A minibinder for a phasin family protein

The target is a phasin family protein from Hyphomicrobiales. The binder's site runs along its helices, where hydrophobic side chains are interspersed with polar ones. All structures and outcomes here are computer predictions, and none has been tested experimentally.

Target sequence: MTATVPTFEDFQKLSKQQLDAVNAAATTVAKGLQEIATESSEYSKKSFAASSAVVEKLIGAKSVETAIQIQTEYAKSAYEGFVAQANKINEIFAKVATDAFKPVESAFSKTPVAQ

Starting binder, 89 residues: LLAGFRRIKAFLEEKAEALEAAGGDDEDTKEIISKLEELIDLINEAIQEIQAFPREFELQQRLINLVVDIVIRDNDDDDDDDDDDHHHH

This is the structural model for those sequences.
Amino acid sequence: MTATVPTFEDFQKLSKQQLDAVNAAATTVAKGLQEIATESSEYSKKSFAASSAVVEKLIGAKSVETAIQIQTEYAKSAYEGFVAQANKINEIFAKVATDAFKPVESAFSKTPVAQ
Amino acid sequence: LLAGFRRIKAFLEEKAEALEAAGGDDEDTKEIISKLEELIDLINEAIQEIQAFPREFELQQRLINLVVDIVIRDNDDDDDDDDDDHHHH
């Protein structure tokens, strides 16, 4: 079996590989965006419920000390929730970057395939 | 994270432009260009989501701080400034 030079079939195979990589990447990014939409909706719902509850507590506060205590507890809890959500978003998009970008870069780095 | 998404976006834009210049009338090439543009649009959406997330948190903090300011002003008659050192904390 002799080594082969790139042929018309090899160029067609490269185009198919490029198209497959782009389609897979688009699917991966779209799936990540769907996961983000779900997580962001849940975070927003929880955050709104928590802030609404805090407003009700603040309206009923009878002293400045009670209001400051309510604010302090809310700020701590809200920050912890924000950090947890930020970590979740980072995990989703970091996986998207790993799963989508490497195959696309490989497919478009102009690598002829010899048969 | 955000830099990685922008880097791959620029890479794909460069490749789409090169394909278009080299011979954009071939049907396979047109399909690849169309799919690259679709992927670039999805990547742009991801960049916007990454950038938008901290803003929601900031707005919620500003709202609560405003409510606290209002409540403190409304309840400040409980402030007794002649109580020196009777209760710490």
């Amino acid at each position: 079996m002799t080594a082969t030079v790139p042929t018309f079939e090899d160029f067609q195979k490269l185009s198919k590989q490029q198209l497959d990589a782009v389609n897979a990447a688009a699917t991966t990014v779209a799936k990540g965006l769907q996961e983000i939409a779900t997580e962001s909706s849940e975070y927003s719902k929880k955050s709104f419920a928590a802030s609404s509850a805090v407003v009700e507590k603040l309206i009923g506060a009878k002293s400045v000390e009670t209001a400051i205590q309510i604010q302090t507890e809310y700020a701590k809890s809200a920050y912890e929730g924000f950090v947890a959500q930020a970590n979740k978003i980072n995990e989703i998009f970091a996986k998207v970057a790993t799963d989508a970008f490497k195959p696309v870069e490989s497919a478009f780095s102009k690598t002829p395939v010899a048969q | 994270l955000l830099a990685g998404f922008r880097r791959i976006k620029a890479f794909l834009e460069e490749k789409a432009e090169a394909l278009e210049a080299a011979g954009g009338d071939d049907e396979d090439t047109k399909e690849i260009i169309s799919k690259l543009e679709e992927l670039i649009d999805l990547i742009n959406e991801a960049i916007q989501e990454i950038q938008a997330f901290p803003r929601e948190f900031e707005l919620q903090q500003r709202l609560i701080n405003l409510v606290v300011d209002i409540v403190i002003r409304d309840n400040d008659d409980d402030d007794d400034d002649d109580d020196d050192d009777h209760h710490h904390h």

The binder's first helix lies near target F93, F101 and F108, while its long second helix follows an extended stretch of the target. Each variant is compared with the parent sequence, the best design so far, and substitutions always refer to the binder.

Would you expect L1V+K15L+D76N to loosen the binder's hold on the target? Yes, it is predicted to loosen. At the N-terminus, valine keeps target F93 but trades N90 for I89. L15 moves from target F108 to V22, and N76 only grazes target V64. Binder R7 also loses its salt bridge to target E105. The first helix seems to shift, though no single substitution can be blamed.

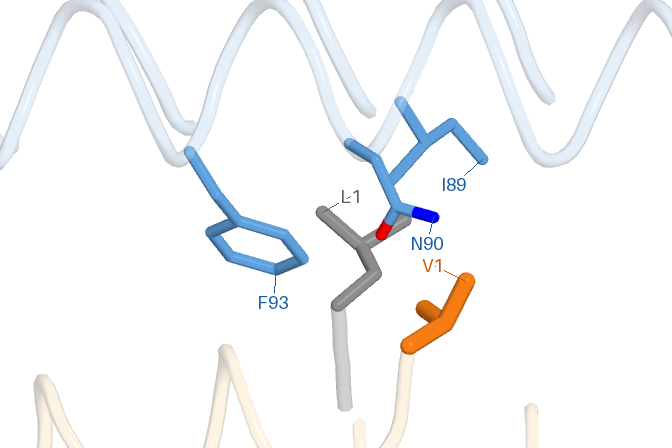
L1V near target I89, N90 and F93, with the old binder laid onto the new pose, the old side chain gray, the new one orange and target residues blue. In every panel, a dashed line is a polar contact in that particular model; the description keeps to bonds found in a majority of the models.

Is binding impaired by I8A+I64V+N75L? No, it is predicted to be preserved. In the first helix, A8 keeps target F101 and gives up E105. In the second, the shorter valine loses target S51 but retains V54 and Y74, while L75 adds target K62 and S63 to its contact with V64. These changes may each be minor, or they may offset one another.

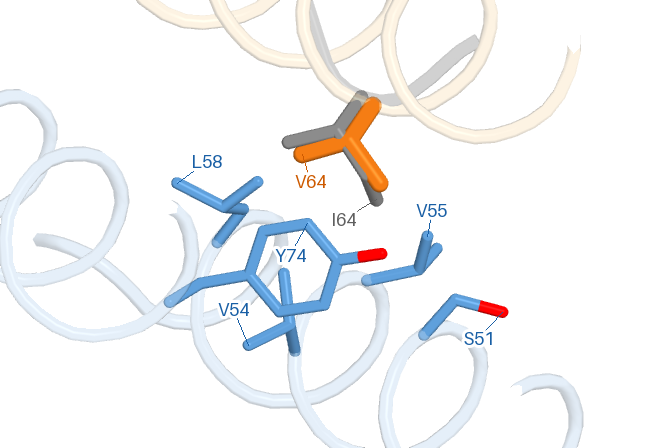
I64V with target S51, V54, V55, L58 and Y74.

Would F5I+Q60D leave the binder binding any differently from the parent sequence? Yes, more weakly in the model. Binder F5 spans target F93, V96 and F101, whereas isoleucine reaches only F93. Position 60 just brushes target S47 and Y74 before and after, but now carries a negative charge. Either the lost ring or the added charge could be responsible.

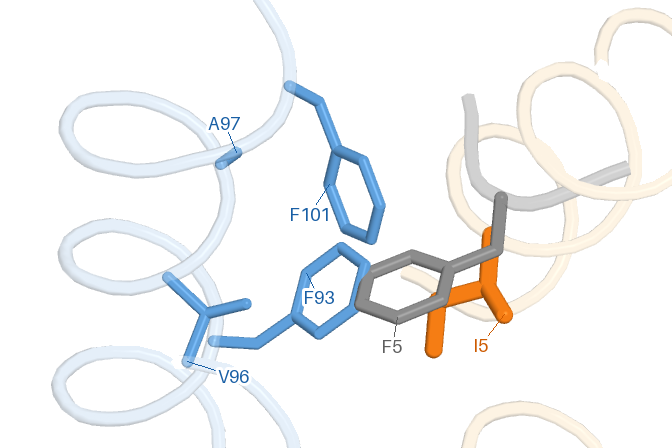
F5I with target F93, V96, A97 and F101.

Does I32R+I64L improve, impair or maintain binding? It likely impairs it severely, and the model cannot place the binder reliably. In the parent sequence, I32 sits against target S15, L19 and F108, and I64 against target S51, V54 and Y74. A long, charged arginine plausibly suits its largely hydrophobic patch poorly, but the leucine's share is unknown.

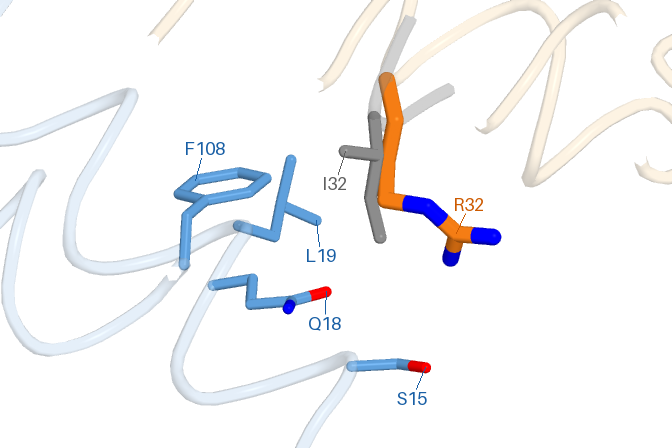
I32R near target S15, L19 and F108, with the variant laid onto the earlier design's pose.

Does F11Y+I32V+E56S tend to improve or spoil binding? It tends to spoil it, by prediction. Y11 keeps target E105 but leaves F108, the smaller V32 keeps F108 but leaves S15 and L19, and S56 loses the glutamate's hydrogen bond to target S44. Contact thins at every changed position, so the cause is hard to assign.

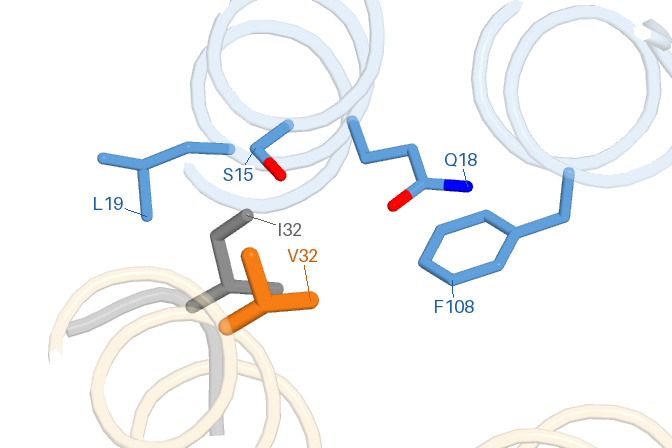
I32V with target S15, Q18, L19 and F108.

Is E49I+I64V expected to increase affinity? No, a decrease is expected. I49 meets target I36 just as the glutamate does, and the valine now rests only on target Y74. Since I64V also appears in a neutral variant, suspicion leans toward E49I, which removes a charge without finding a new partner.

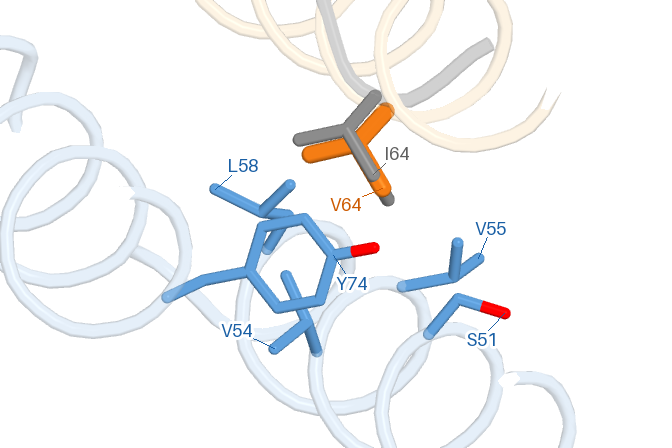
I64V with target S51, V54, V55, L58 and Y74.

Would you expect E31Y+L36Y+A46L to loosen the hold? Yes, the predicted hold is far looser. Y31 still meets target L19, Y36 still meets target V22 and F108, and L46 adds target L33 to F93. Meanwhile, binder R7, I8 and F11 all leave target E105. Every new side chain is larger, so crowding is possible, but the contacts do not explain so large a loss.

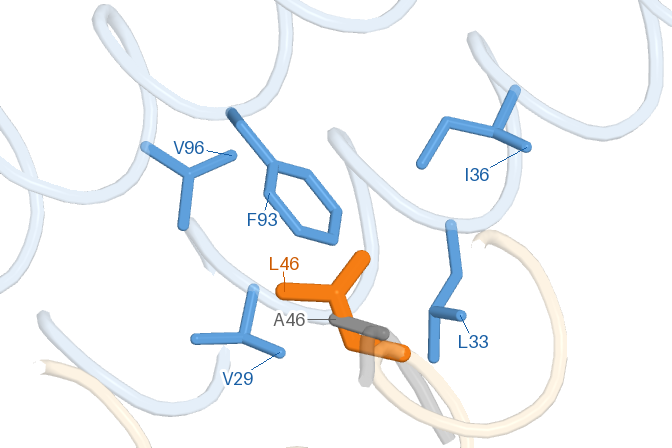
A46L with target V29, L33, I36, F93 and V96.

Is binding impaired by P54Y+L63W+V68T? Not at all; it is predicted to be enhanced, and this variant becomes the parent sequence. Y54 keeps the contact with target F82 while removing a proline, which lacks the backbone hydrogen-bond donor a helix normally uses. W63 grazes target V55, where leucine has no steady partner. T68 stays against target L58 and Q71, bringing a hydroxyl near the glutamine.

A more regular helix could explain the gain, though none of these substitutions is tried alone. The salt bridge from binder R7 to target E105 disappears here too, so it seems dispensable.

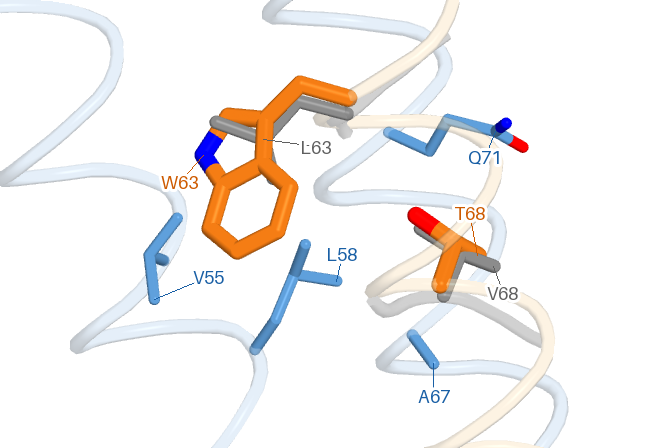
V68T and L63W with target V55, L58, A67 and Q71.

Would L36M+L39Y+Y54E change how the binder binds? Yes, it is predicted to bind more weakly. M36 preserves the contacts with target V22 and F108. Y39 keeps target A25 but swaps V22 and A26 for V29 and F101, and E54 hardly reaches target F82. Binder A46 and I50 also lose target F93. Bulk at 39 may disturb the fit, and glutamate is probably a poorer neighbor for a phenyl ring.

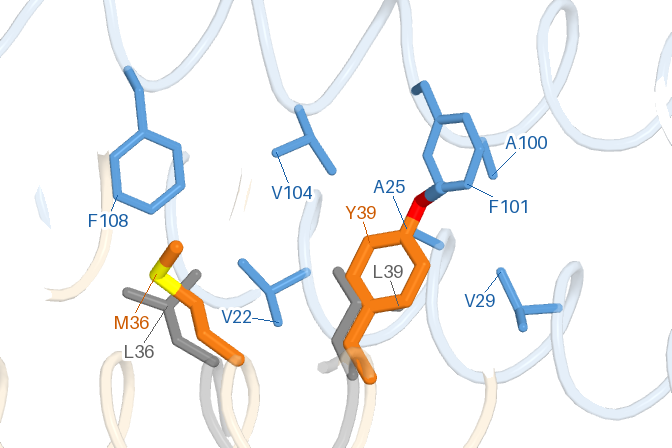
L39Y and L36M with target V22, A25, V29, F101 and F108.

Does V67A+T68F+N75L improve, impair or maintain binding? It likely maintains it. Alanine at 67 nearly withdraws from target V55 and L58, while the ring at 68 adds target A67 and I68 to L58 and Q71. L75 extends from target S63 to K62 and V64. Packing gained at one position may repay packing lost next door.

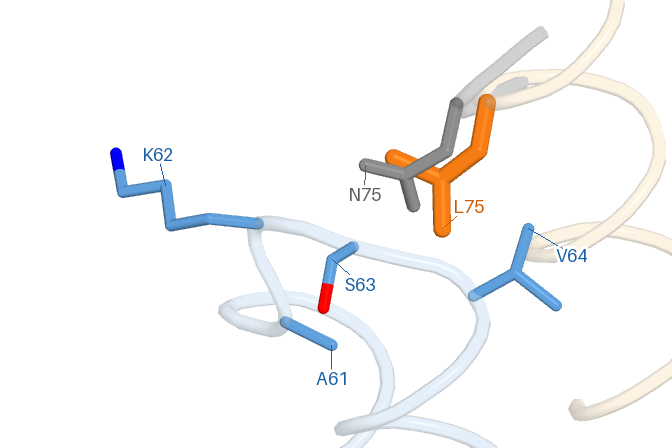
N75L with target A61, K62, S63 and V64.

Does D28S+I32L+E45A tend to improve or spoil binding? In the prediction it seems to do neither, so the parent sequence stays. S28 makes only a glancing contact with target S15. L32 keeps target F108 and exchanges S15 for Q18 and L19, suggesting that a hydrophobe of equal size can serve here. A45 still meets target L33, apparently without needing a charge.

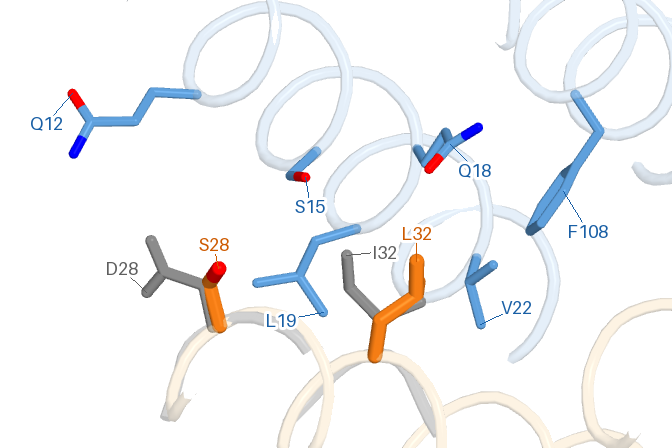
I32L and D28S with target S15, Q18, L19 and F108.

Is Y54L+Q61V+T68Y expected to increase affinity? No, a large decrease is expected. L54 still touches target F82, and V61 retains only a faint contact with target Y74, losing A75 and A78. Y68 meets target L58, A67, I68 and Q71, just as phenylalanine does in a neutral variant. The contacts leave the size of the drop unexplained; a poorly accommodated hydroxyl at 68 or a helix-disfavoring valine at 61 might contribute.

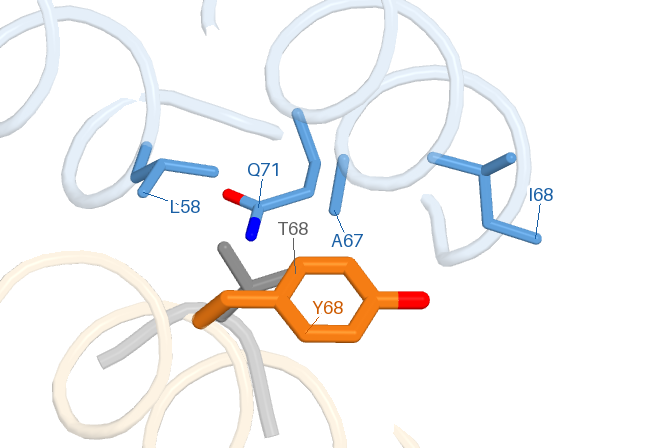
T68Y with target L58, A67, I68 and Q71.

Would you expect L1Y+L39Y to loosen the hold? Yes, it loosens in the model. Y1 keeps target N90 but loses F93. Y39 leaves target A26, retains V22 and A25, and reaches V29, F101 and V104, while binder F5 and I8 lose target A97. Both variants carrying L39Y fare worse, which suggests that the ring's wider reach is no advantage.

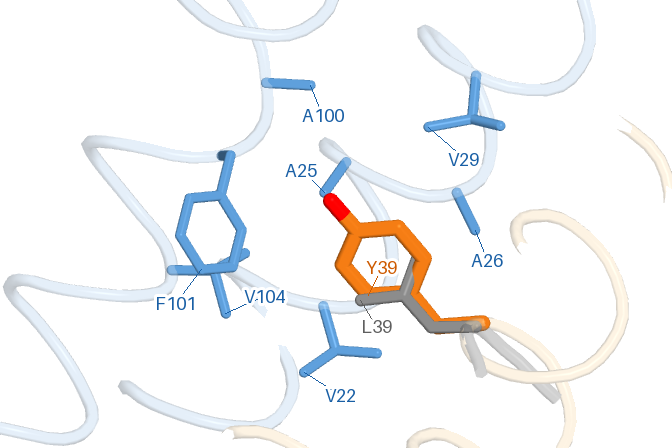
L39Y with target V22, A25, A26, V29, F101 and V104.

Is binding impaired by L1M+L39I? Not at all; it is predicted to be greatly enhanced, and this variant becomes the parent sequence. The flexible, unbranched methionine adds target A86 and I89 to N90 and F93. I39 touches the same target V22, A25 and A26 as leucine. Binder F5 gains target I36, and binder I8 gains target F93. Methionine offers the more visible explanation, but a subtler fit of isoleucine may matter too.

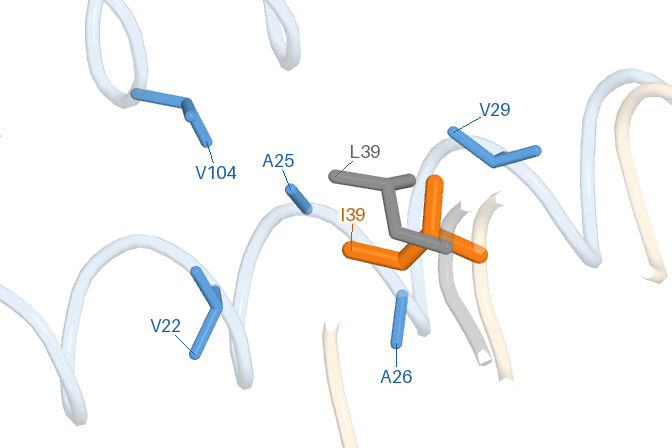
L39I with target V22, A25, A26, V29 and V104.

Would M1L+E49V+Q60D make any difference to binding? Yes, the predicted binding is weaker. Returning to leucine at position 1 gives up target A86. V49 shifts from target A37 to I36, and D60 keeps a hydrogen bond to target S47 but no longer nestles against it. The result fits a role for methionine, although Q60D and a branched hydrophobe at 49 each appear in an earlier losing variant as well.

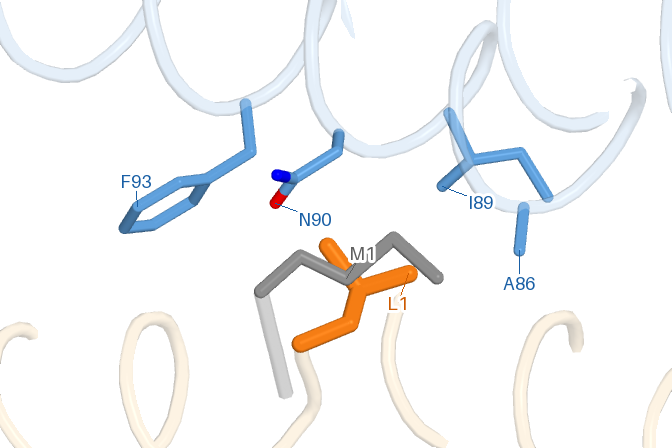
M1L with target A86, I89, N90 and F93.

Does F5I+I8A+F11Y improve, impair or maintain binding? It likely maintains it. I5 keeps target F93 but loses I36, A8 keeps target F101 but loses F93, and Y11 keeps target E105 but loses F101. Binder M1 also slips off target A86, so that contact alone is unlikely to explain the earlier gain. In this parent sequence, the first helix appears forgiving.

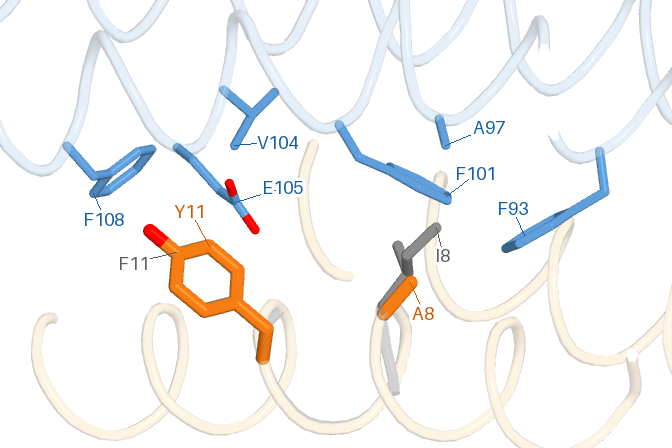
F11Y and I8A with target F93, F101, E105 and F108.

Does F5I+F11Y+E56D tend to improve or spoil binding? It seems to do neither in the model. I5 again keeps only target F93, and Y11 only target E105. The shorter D56 loses the hydrogen bond to target S44, which therefore looks optional here. This hints that Q60D and I32V matter more in the earlier losing variants with F5I and F11Y, though those have a different parent sequence.

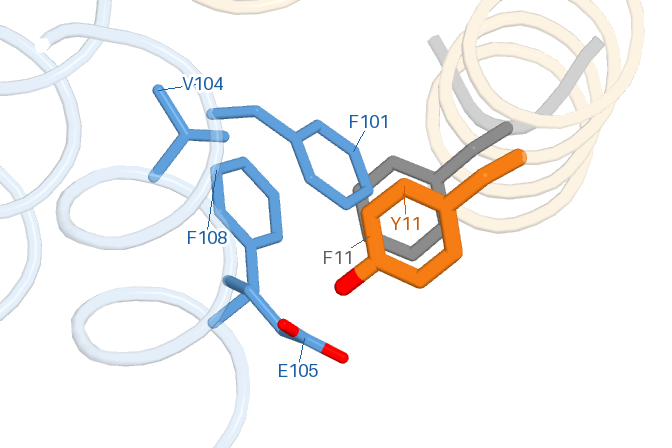
F11Y with target F101, V104, E105 and F108.

The best design overall carries L1M+L39I+P54Y+L63W+V68T. It is predicted to bind far better than the starting binder, with a confidently modelled interface.

Final binder: MLAGFRRIKAFLEEKAEALEAAGGDDEDTKEIISKLEEIIDLINEAIQEIQAFYREFELQQRWINLVTDIVIRDNDDDDDDDDDDHHHH

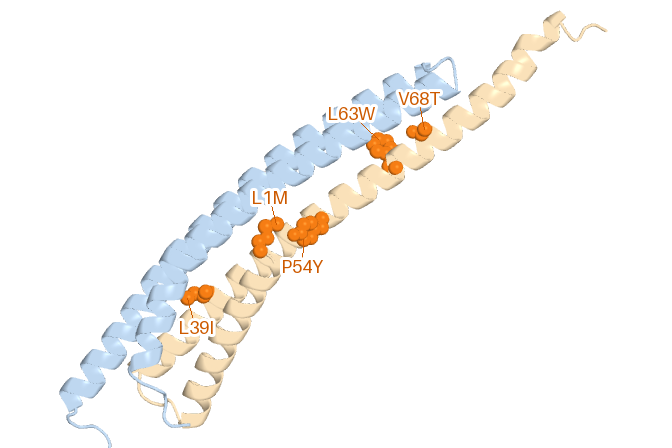
The final complex, with the target pale blue, the binder pale orange and side chains that differ from the start as orange spheres.

What does this target want from a binder? The predictions favor a long hydrophobic face with well-fitted side chains. That means methionine at binder position 1, against target I89 and F93; isoleucine or leucine at 32, beside target L19 and F108; and a compact aliphatic residue, isoleucine in the best design, at 39, against target V22, A25 and A26.

Farther along, the favored design places aromatic F53, Y54 and F57 around target F82, and W63, I64, V67 and T68 along the target surface from S51 to L58. Binder Q60 and N65 form hydrogen bonds to target S47 and Q71. F53, F57 and N65 are never varied, so their roles rest on the modelled contacts alone.

The predictions tolerate changes at binder positions 5, 8, 11, 45 and 75. They argue against arginine at 32, tyrosine at 39 or 68, branched hydrophobes at 49, aspartate at 60, and enlarging 31, 36 and 46 together. Every variant combines substitutions, so these preferences are inferences, and extra contacts alone do not reliably bring better predicted binding.